# Nanobody substitutions at the surface of a HicA family toxin

The surface covered by the binder spans several β-strands, the loops beside them and one face of a helix. It belongs to a type II toxin-antitoxin system HicA family toxin from an unclassified Idiomarina, and the binder is a nanobody (VHH).

Target sequence: MSAKQKKLDKLLERPKTMKFKDVVSVLESVGFKVYGGGNHGKAYHPEYDVVIILADPHPKKDCKKYFINQVVNLLEELGIKEISQ

Starting nanobody: QVQLQESGGGLVQAGGSLRLSCAVSGSISYIASMDWYRQAPGKQRELVASLFSSGYTWYADSVKGRFTITRDNAKNTVYLQMNSLKPEDTAVYYCHALAALPGGVPIAKTYWGQGTQVTVSS

Here is the predicted structure of the unmutated complex.
């Protein structure tokens, strides 16, 4: 099992927190293109035409439960369980 | 309801200029950004330029210094000024609006235009 797949599996478990950079890395591994940064980030999936607004959490760079749950809800609705590459 | 209508596409020689327009009809609450995407034949749709409600602009590296996104609030219209066009810029260009949903949900509502063809000949 690849490191990217392990990180996706971790995210799908709906952890209490996860580093923002790790959430972004998972999104890229499942086909999202990430644009911008800071408070002006976007993750766009060209196959599903969905967009996630990415705002780098402050101060500790940890994504919180609510954001993680919303991302995972979307991934589950799309049926995403495996990295795309 | 809400509609985005692009115009200004066409055929242009390399080195030339075009200005794309995107007229917005209807009302979009809580706009996060107005955007231009493009899709070349055989390629995935990609973000080209973004104008955030804060006034912040973002551009893809391939178009920086050549393309400028602007907005005319009085006309409810977004523009993409494209200068120094290259054959690689040939694509269908899509206007896009990104609306934040109430309650702070990060999954945004998206609105797409129908697209306008830009063809840059050598």
């Amino acid at each position: 099992m690849s490191a990217k797949q392990k990180k996706l599996d971790k995210l799908l478990e709906r952890p209490k927190t996860m580093k923002f950079k790790d959430v972004v890395s998972v999104l890229e591994s499942v086909g999202f293109k990430v644009y911008g940064g800071g408070n002006h980030g976007k993750a766009y999936h060209p196959e599903y035409d969905v967009v996630i607004i990415l705002a780098d959490p402050h101060p500790k760079k940890d994504c919180k439960k609510y954001f993680i749950n919303q991302v995972v809800n979307l991934l589950e609705e799309l049926g995403i369980k495996e990295i795309s590459q | 309801q809400v509609q985005l209508q692009e115009s200004g596409g066409g055929l242009v020689q390399a080195g030339g200029s075009l200005r794309l327009s995107c007229a917005v009809s209807g009302s979009i609450s809580y706009i996060a950004s107005m955007d231009w995407y493009r899709q070349a034949p055989g390629k995935q749709r990609e973000l080209v330029a973004s104008l955030f409600s804060s006034g912040y602009t973002w551009y893809a590296d391939s178009v920086k210094g050549r393309f400028t996104i602007t907005r005319d609030n009085a006309k409810n219209t977004v523009y993409l000024q494209m200068n120094s066009l290259k054959p690689e810029d040939t694509a269908v260009y899509y206007c896009h609006a990104l609306a934040a949903l109430p309650g702070g949900v990060p999954i945004a509502k998206t609105y797409w235009g129908q697209g306008t063809q830009v063809t840059v000949s050598s």

Numbering is sequential along each chain and follows no antibody scheme. All structures here, and all gains, losses and unchanged outcomes, are computed rather than measured.

At the start, the nanobody's CDR1 and CDR2 gather around target H40 and K42, and its framework covers target Y35 and Y44. CDR3 follows the target strand from V51 to I53 and reaches the helix at F67, Q70 and L74. Each trial modifies the best design so far, called the incumbent, and is compared with it.

## CDR3 at the target strand

Trial 1 makes the substitution P106→L, which is predicted to be harmful. The proline pairs its backbone with target I53 and rests against target F67 and Q70. Leucine gives these up for contact with target Y66, and the backbone hydrogen bond from binder A108 to target V51 also disappears. New packing by binder L98 and I107 apparently does not compensate. Proline may favor a loop shape that fits between strand and helix, and it stays.

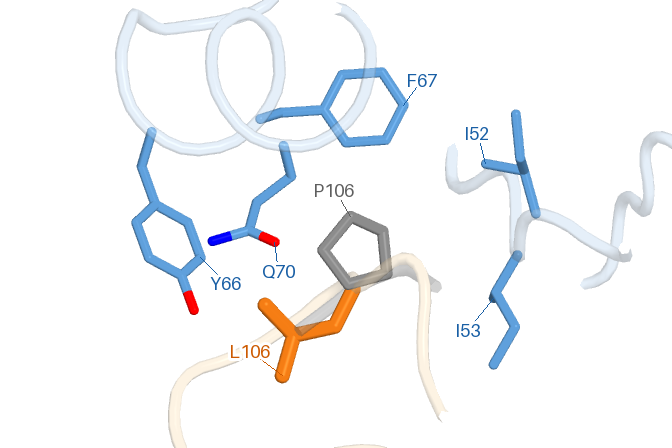
P106→L beside target I52, I53, Y66, F67 and Q70, with the old side chain in gray, the new one in orange and target residues in blue. Here and below, any dashes link polar atoms that lie close in one sampled model; the text goes by what most predictions agree on, which may be fewer bonds.

## CDR1 and CDR2 around target H40

In trial 2, F52→Y is predicted to be helpful. The CDR2 phenylalanine lies against target H40 and K42. Tyrosine keeps a ring on H40 while hydrogen bonding to that residue's backbone and to K42. A somewhat larger aromatic side chain with a polar group plausibly suits this polar patch. The variant becomes the incumbent.

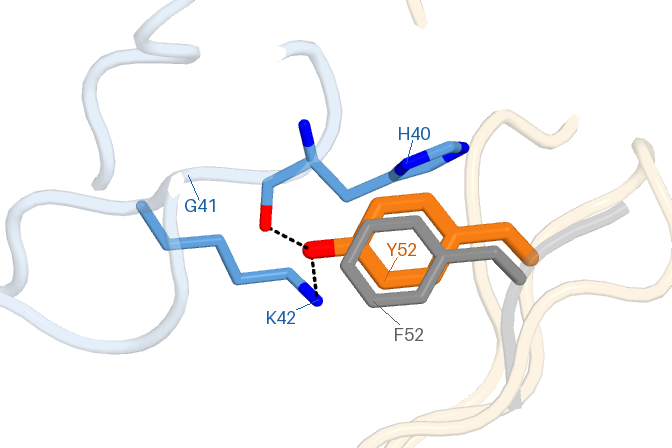
F52→Y with target H40, G41 and K42.

Trial 3 introduces A32→Y, and the prediction is that it helps. Alanine in this CDR1 position only grazes target I53, whereas tyrosine packs against it and hydrogen bonds to the backbone of target N39. The longer side chain seems to bridge a hydrophobic spot and a polar one, outweighing the loss of the bond from binder S54 to target H40. Y32 is carried forward.

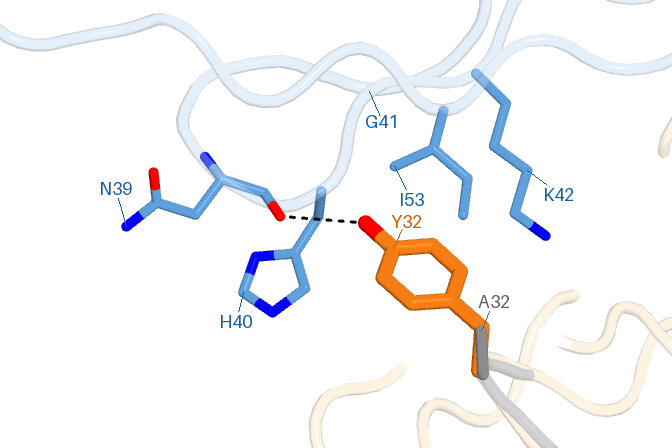
A32→Y with target N39, H40, G41, K42 and I53.

## The helix face and outer loop positions

The pair Y56→T/I107→G, in trial 4, is predicted to be very harmful. Threonine preserves the CDR2 contact with target H40, but glycine loses the CDR3 isoleucine's packing on target I52 and L74. The flanking backbone bonds, from binder P106 to target I53 and binder A108 to target V51, go too. Removing a hydrophobic anchor and loosening the loop is the likelier cause, although the trial does not separate the substitutions. Neither is kept.

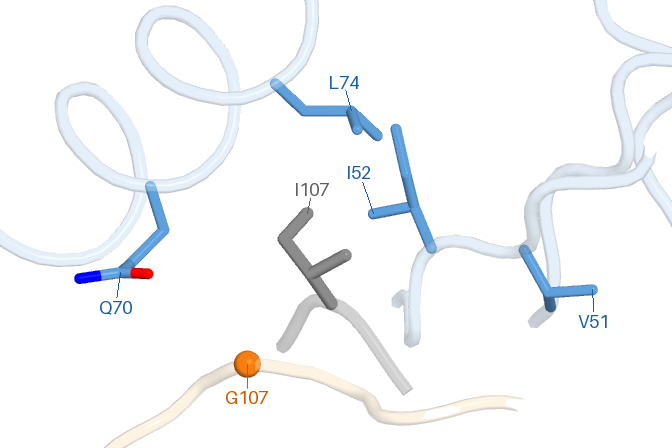
I107→G with target V51, I52, Q70 and L74.

Trial 5 combines Y30→N/V105→D and is predicted to be helpful. Binder position 30, in CDR1, has no lasting target contact with either side chain. In CDR3, valine merely brushes target Y66 and Q70, while aspartate lies against Q70 and hydrogen bonds to it, a natural pairing of carboxylate and amide. Binder I107 also gains contact with target Q70, and binder S54 recovers its bond to target H40. The contacts point toward D105, but an indirect contribution from N30 cannot be excluded. Both enter the incumbent.

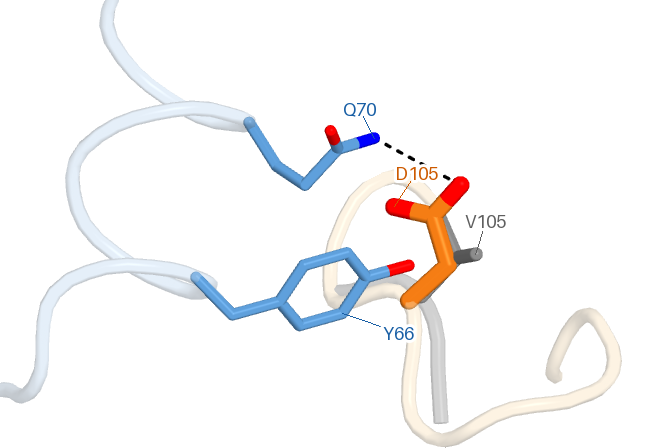
V105→D with target Y66 and Q70.

## Binder position 52 and the CDR3 loop

Y52→W, in trial 6, is predicted to be harmless, with no clear gain. Tryptophan still covers target H40 and K42 but lacks the bond to the H40 backbone, and binder Y32 loses its bond to target N39. Meanwhile binder L98 reaches target I53, and the backbone of binder G103 bonds to target Y66. The tyrosine's hydrogen bond thus appears dispensable, perhaps because a broader ring or these new contacts make up for it. The incumbent retains Y52.

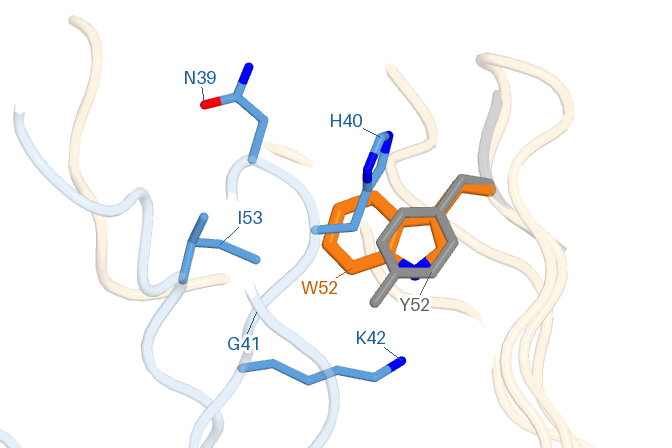
Y52→W with target N39, H40, G41, K42 and I53.

For trial 7, Y52→F/P106→A, the predicted effect is harmful. Phenylalanine keeps the ring contacts but drops the bond to the target H40 backbone. Alanine preserves the proline's contacts and adds a backbone bond to target Q70, and binder Y32 gains a bond to target G41. However, binder I107 leaves target I52, and binder A108 no longer pairs with target V51. Reversing trial 2 could account for the decline, so the cost of alanine alone is uncertain. The pair is dropped.

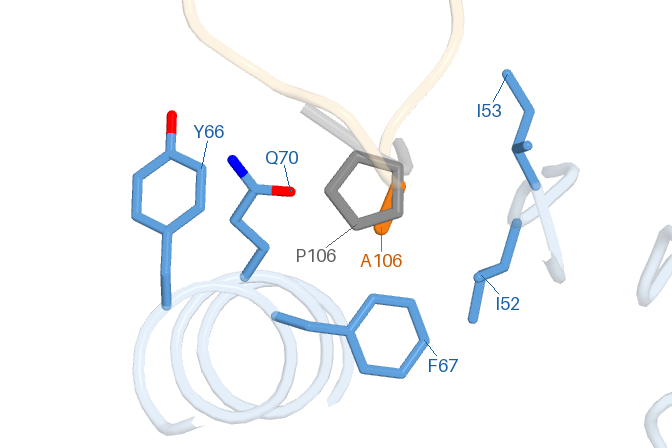
P106→A with target I52, I53, Y66, F67 and Q70.

Trial 8 tests Y52→T/D105→S, also predicted to be harmful. Threonine scarcely reaches target H40 and loses K42, and the bond from binder S54 to H40 breaks. Serine still hydrogen bonds to target Q70 but no longer packs against it. Both shorter side chains cover less of the target, so either may contribute. The incumbent stands.

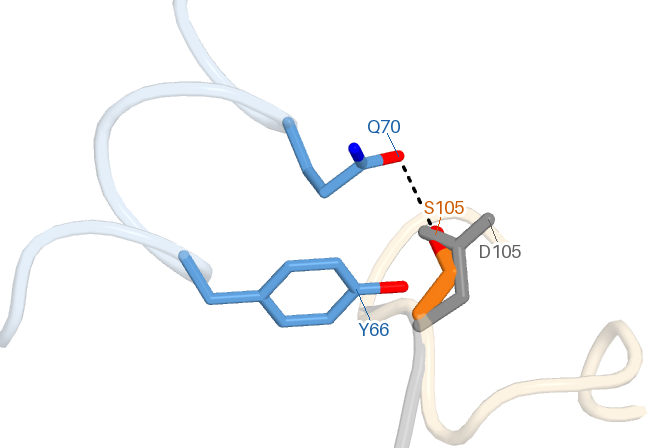
D105→S with target Y66 and Q70.

## The target strands and adjoining helix

In trial 9, H96→M is predicted to be harmless. Histidine and methionine alike only skim target V51 from the base of CDR3, which suggests a peripheral position. Binder S54 loses its bond to target H40 at no evident cost. Methionine offers no clear advantage and is not adopted.

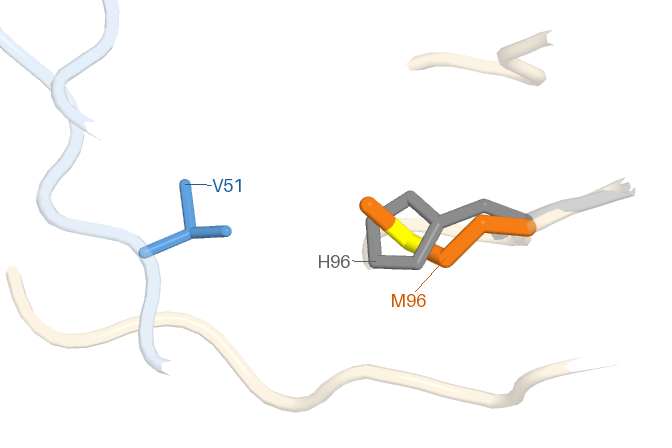
H96→M with target V51.

Trial 10, W58→L, comes out neutral in the prediction. Leucine sits against target Y35 and G36 as the CDR2 tryptophan does, although binder Y52 loses its packing on target K42. A smaller hydrophobic side chain seems sufficient here. W58 remains in the incumbent.

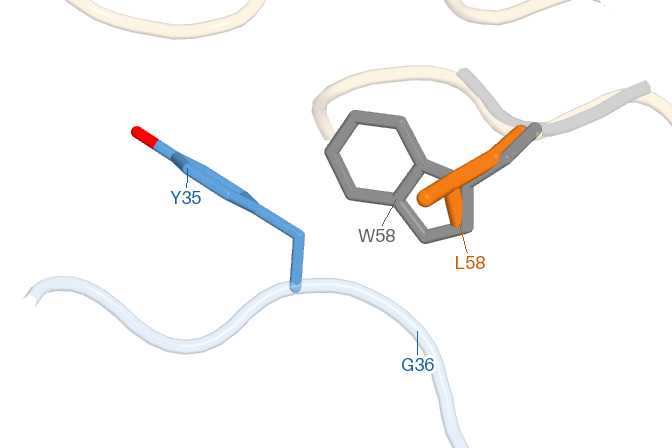
W58→L with target Y35 and G36.

The substitution in trial 11, I107→Q, is predicted to be severely harmful. Isoleucine nestles against target I52, Q70 and L74, where strand meets helix. Glutamine makes only glancing contact with target V51, L74 and E77, and framework Q44 loses its bond to target K33. A new backbone bond from binder G103 to target Y66 does not rescue the variant, which is discarded. Together with trial 4, this suggests that the site needs hydrophobic bulk, which neither an amide nor glycine supplies.

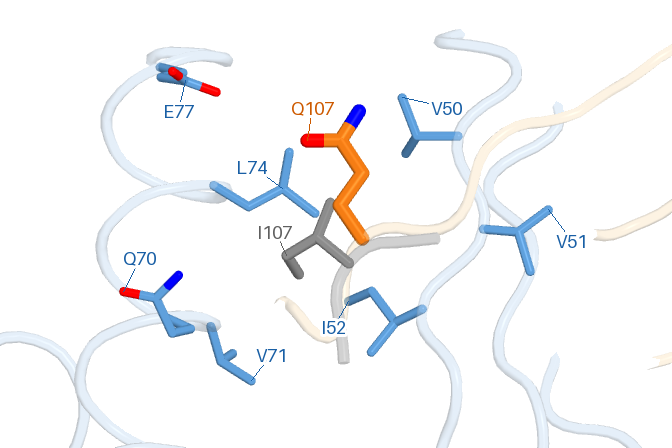
I107→Q with target V50, V51, I52, Q70, V71, L74 and E77.

## The surroundings of target K42

Trial 12 makes L98→R, with a strongly harmful predicted effect. The CDR3 leucine lies against target K42 and V51. With arginine, the nanobody cannot be placed reliably on the target, so no new contacts can be described. A long, positive side chain would plausibly repel the lysine and match the valine poorly. Leucine stays.

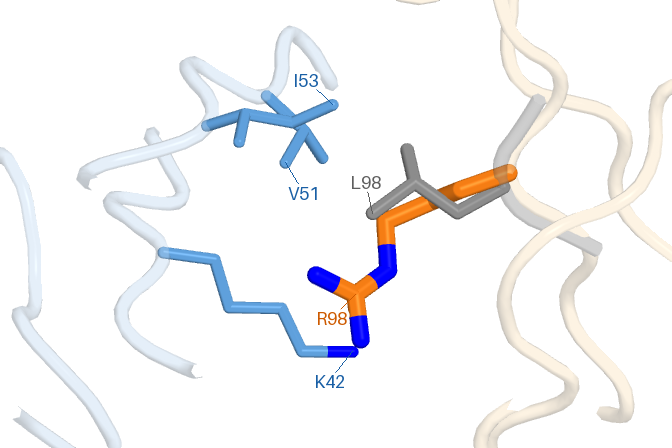
L98→R, laid onto the incumbent's pose, with target K42, V51 and I53.

L98→M/T110→V, in trial 13, is predicted to be harmless. Methionine maintains the packing on target K42 and V51, and valine, like threonine, touches V51. Binder Y32 adds a bond to the target G41 backbone and binder A108 adds packing on target V51, without a clear net benefit. Uncharged replacements of similar size appear acceptable at these CDR3 positions, but the incumbent is unchanged.

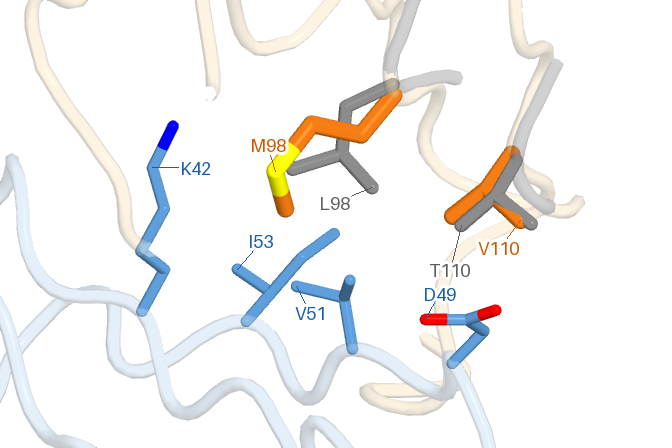
L98→M/T110→V with target K42, D49, V51 and I53.

In trial 14, D35→K/G103→S is predicted to be highly harmful. The CDR1 aspartate forms a salt bridge with target K42, while the CDR3 glycine hardly meets target Y66. The variant yields no trustworthy bound arrangement and is set aside. Putting a positive charge opposite the target lysine is the more probable cause, though serine's effect on the loop is not tested separately.

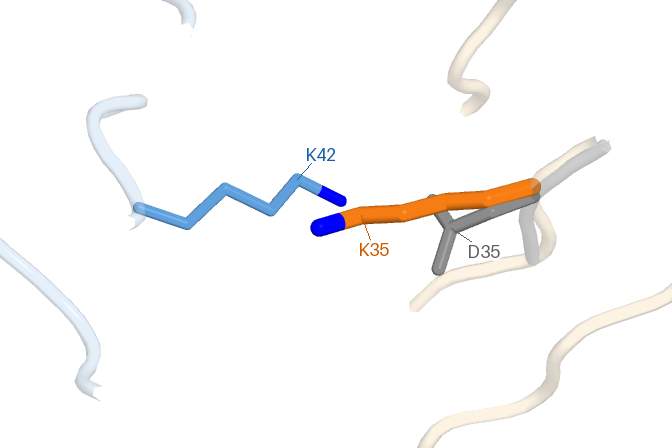
D35→K, superimposed on the incumbent's pose, with target K42.

## The CDR3 backbone and side chains near target K42

Trial 15 brings in P102→S/P106→V, a combination predicted to be harmful. Binder position 102 has no stable target contact before or after. Valine keeps the backbone pairing with target I53 and the packing on target F67 and Q70, adding a backbone bond to Q70. Next to it, binder D105 leaves target Q70 and bonds to target Y66. These contacts do not clearly explain the decline, which may reflect a more flexible loop. Both prolines are retained.

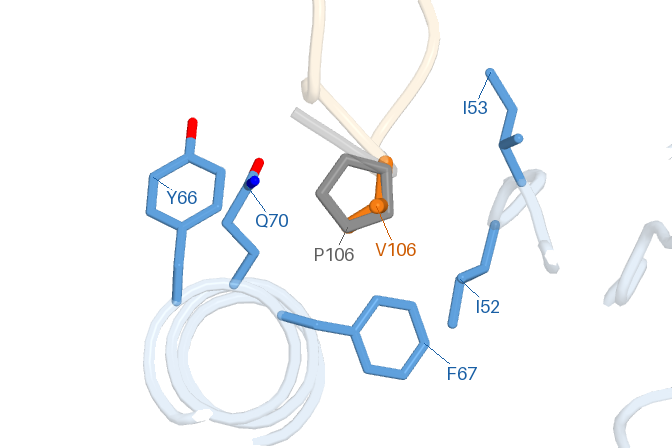
P106→V with target I52, I53, Y66, F67 and Q70.

With S33→T/G104→S, trial 16 has a harmful predicted outcome. Threonine preserves the CDR1 hydrogen bond to target K42, and serine loses the glycine's faint contact with target Y66. Elsewhere, binder Y52 and D105 stop packing on target K42 and Q70, respectively, and binder S54 loses its bond to target H40. The added methyl group could crowd the lysine site, or replacing glycine could reshape CDR3. Neither substitution is carried forward.

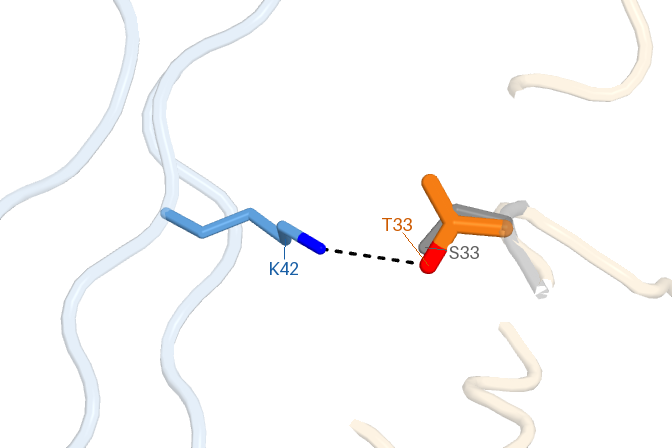
S33→T with target K42.

Trial 17, L98→N/A108→V, is predicted to be harmful. Asparagine only grazes target K42 and V51, which leucine covers. Valine packs on target V51 and I53 but loses the alanine's backbone pairing with V51. Binder Y32 also loses its bond to target N39, and binder Y52 its packing on target K42. Reduced hydrophobic contact, disturbed strand pairing or both may be responsible, and the incumbent is kept.

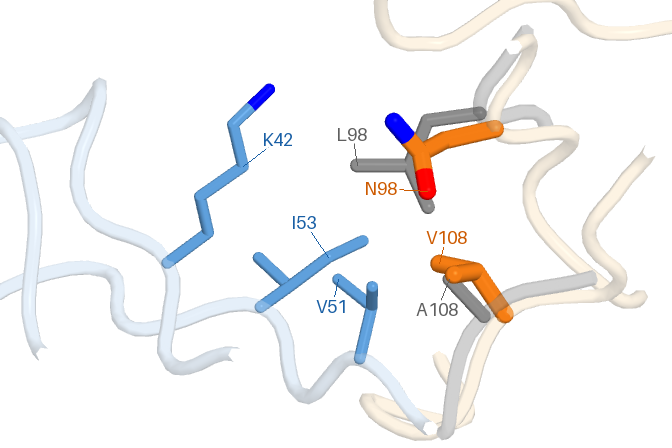
L98→N/A108→V with target K42, V51 and I53.

## The interface as a whole

The best design overall is the incumbent from trial 5, carrying Y30→N/A32→Y/F52→Y/V105→D. It is predicted to be far better than the starting nanobody, and its interface is modelled with confidence.

Final nanobody: QVQLQESGGGLVQAGGSLRLSCAVSGSISNIYSMDWYRQAPGKQRELVASLYSSGYTWYADSVKGRFTITRDNAKNTVYLQMNSLKPEDTAVYYCHALAALPGGDPIAKTYWGQGTQVTVSS

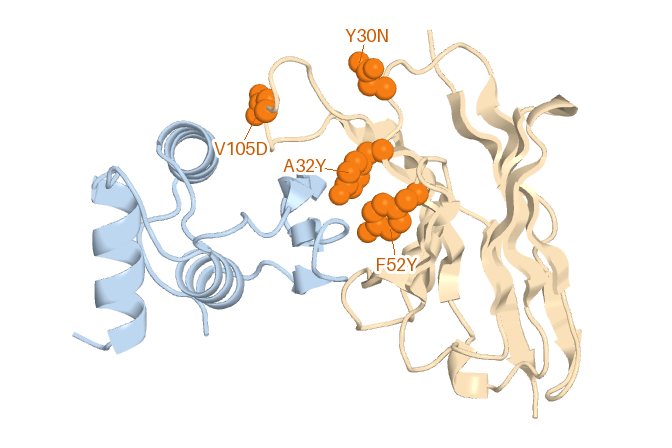
The final complex, with the target in pale blue, the nanobody in pale orange and the side chains that differ from the start as orange spheres.

The predictions favor a binder that surrounds target K42 with an acidic side chain at position 35, small hydrogen-bonding groups such as S33 and S50, and a hydrophobic residue at 98, either leucine or apparently methionine. Near the target's N39 and H40 loop, they favor tyrosine at binder position 32 and tyrosine or tryptophan at 52.

Along the target strand and helix, the favored CDR3 keeps hydrophobic I107 against target I52 and L74, flanked by P106 and A108, whose backbones pair with the strand. Aspartate at binder position 105 suits target Q70, although its benefit is seen only together with N30. Binder positions 58, 96 and 110 tolerate the replacements tried, and the framework residues covering target Y35 and Y44 remain untested.

The changes most disfavored are glycine or a polar side chain at binder position 107 and a positive charge near target K42, with the direct evidence coming from I107→Q and L98→R. Leucine at binder position 106 is also best avoided. Other replacements of the CDR3 prolines and glycines call for caution, since every paired trial that includes one is predicted to be harmful.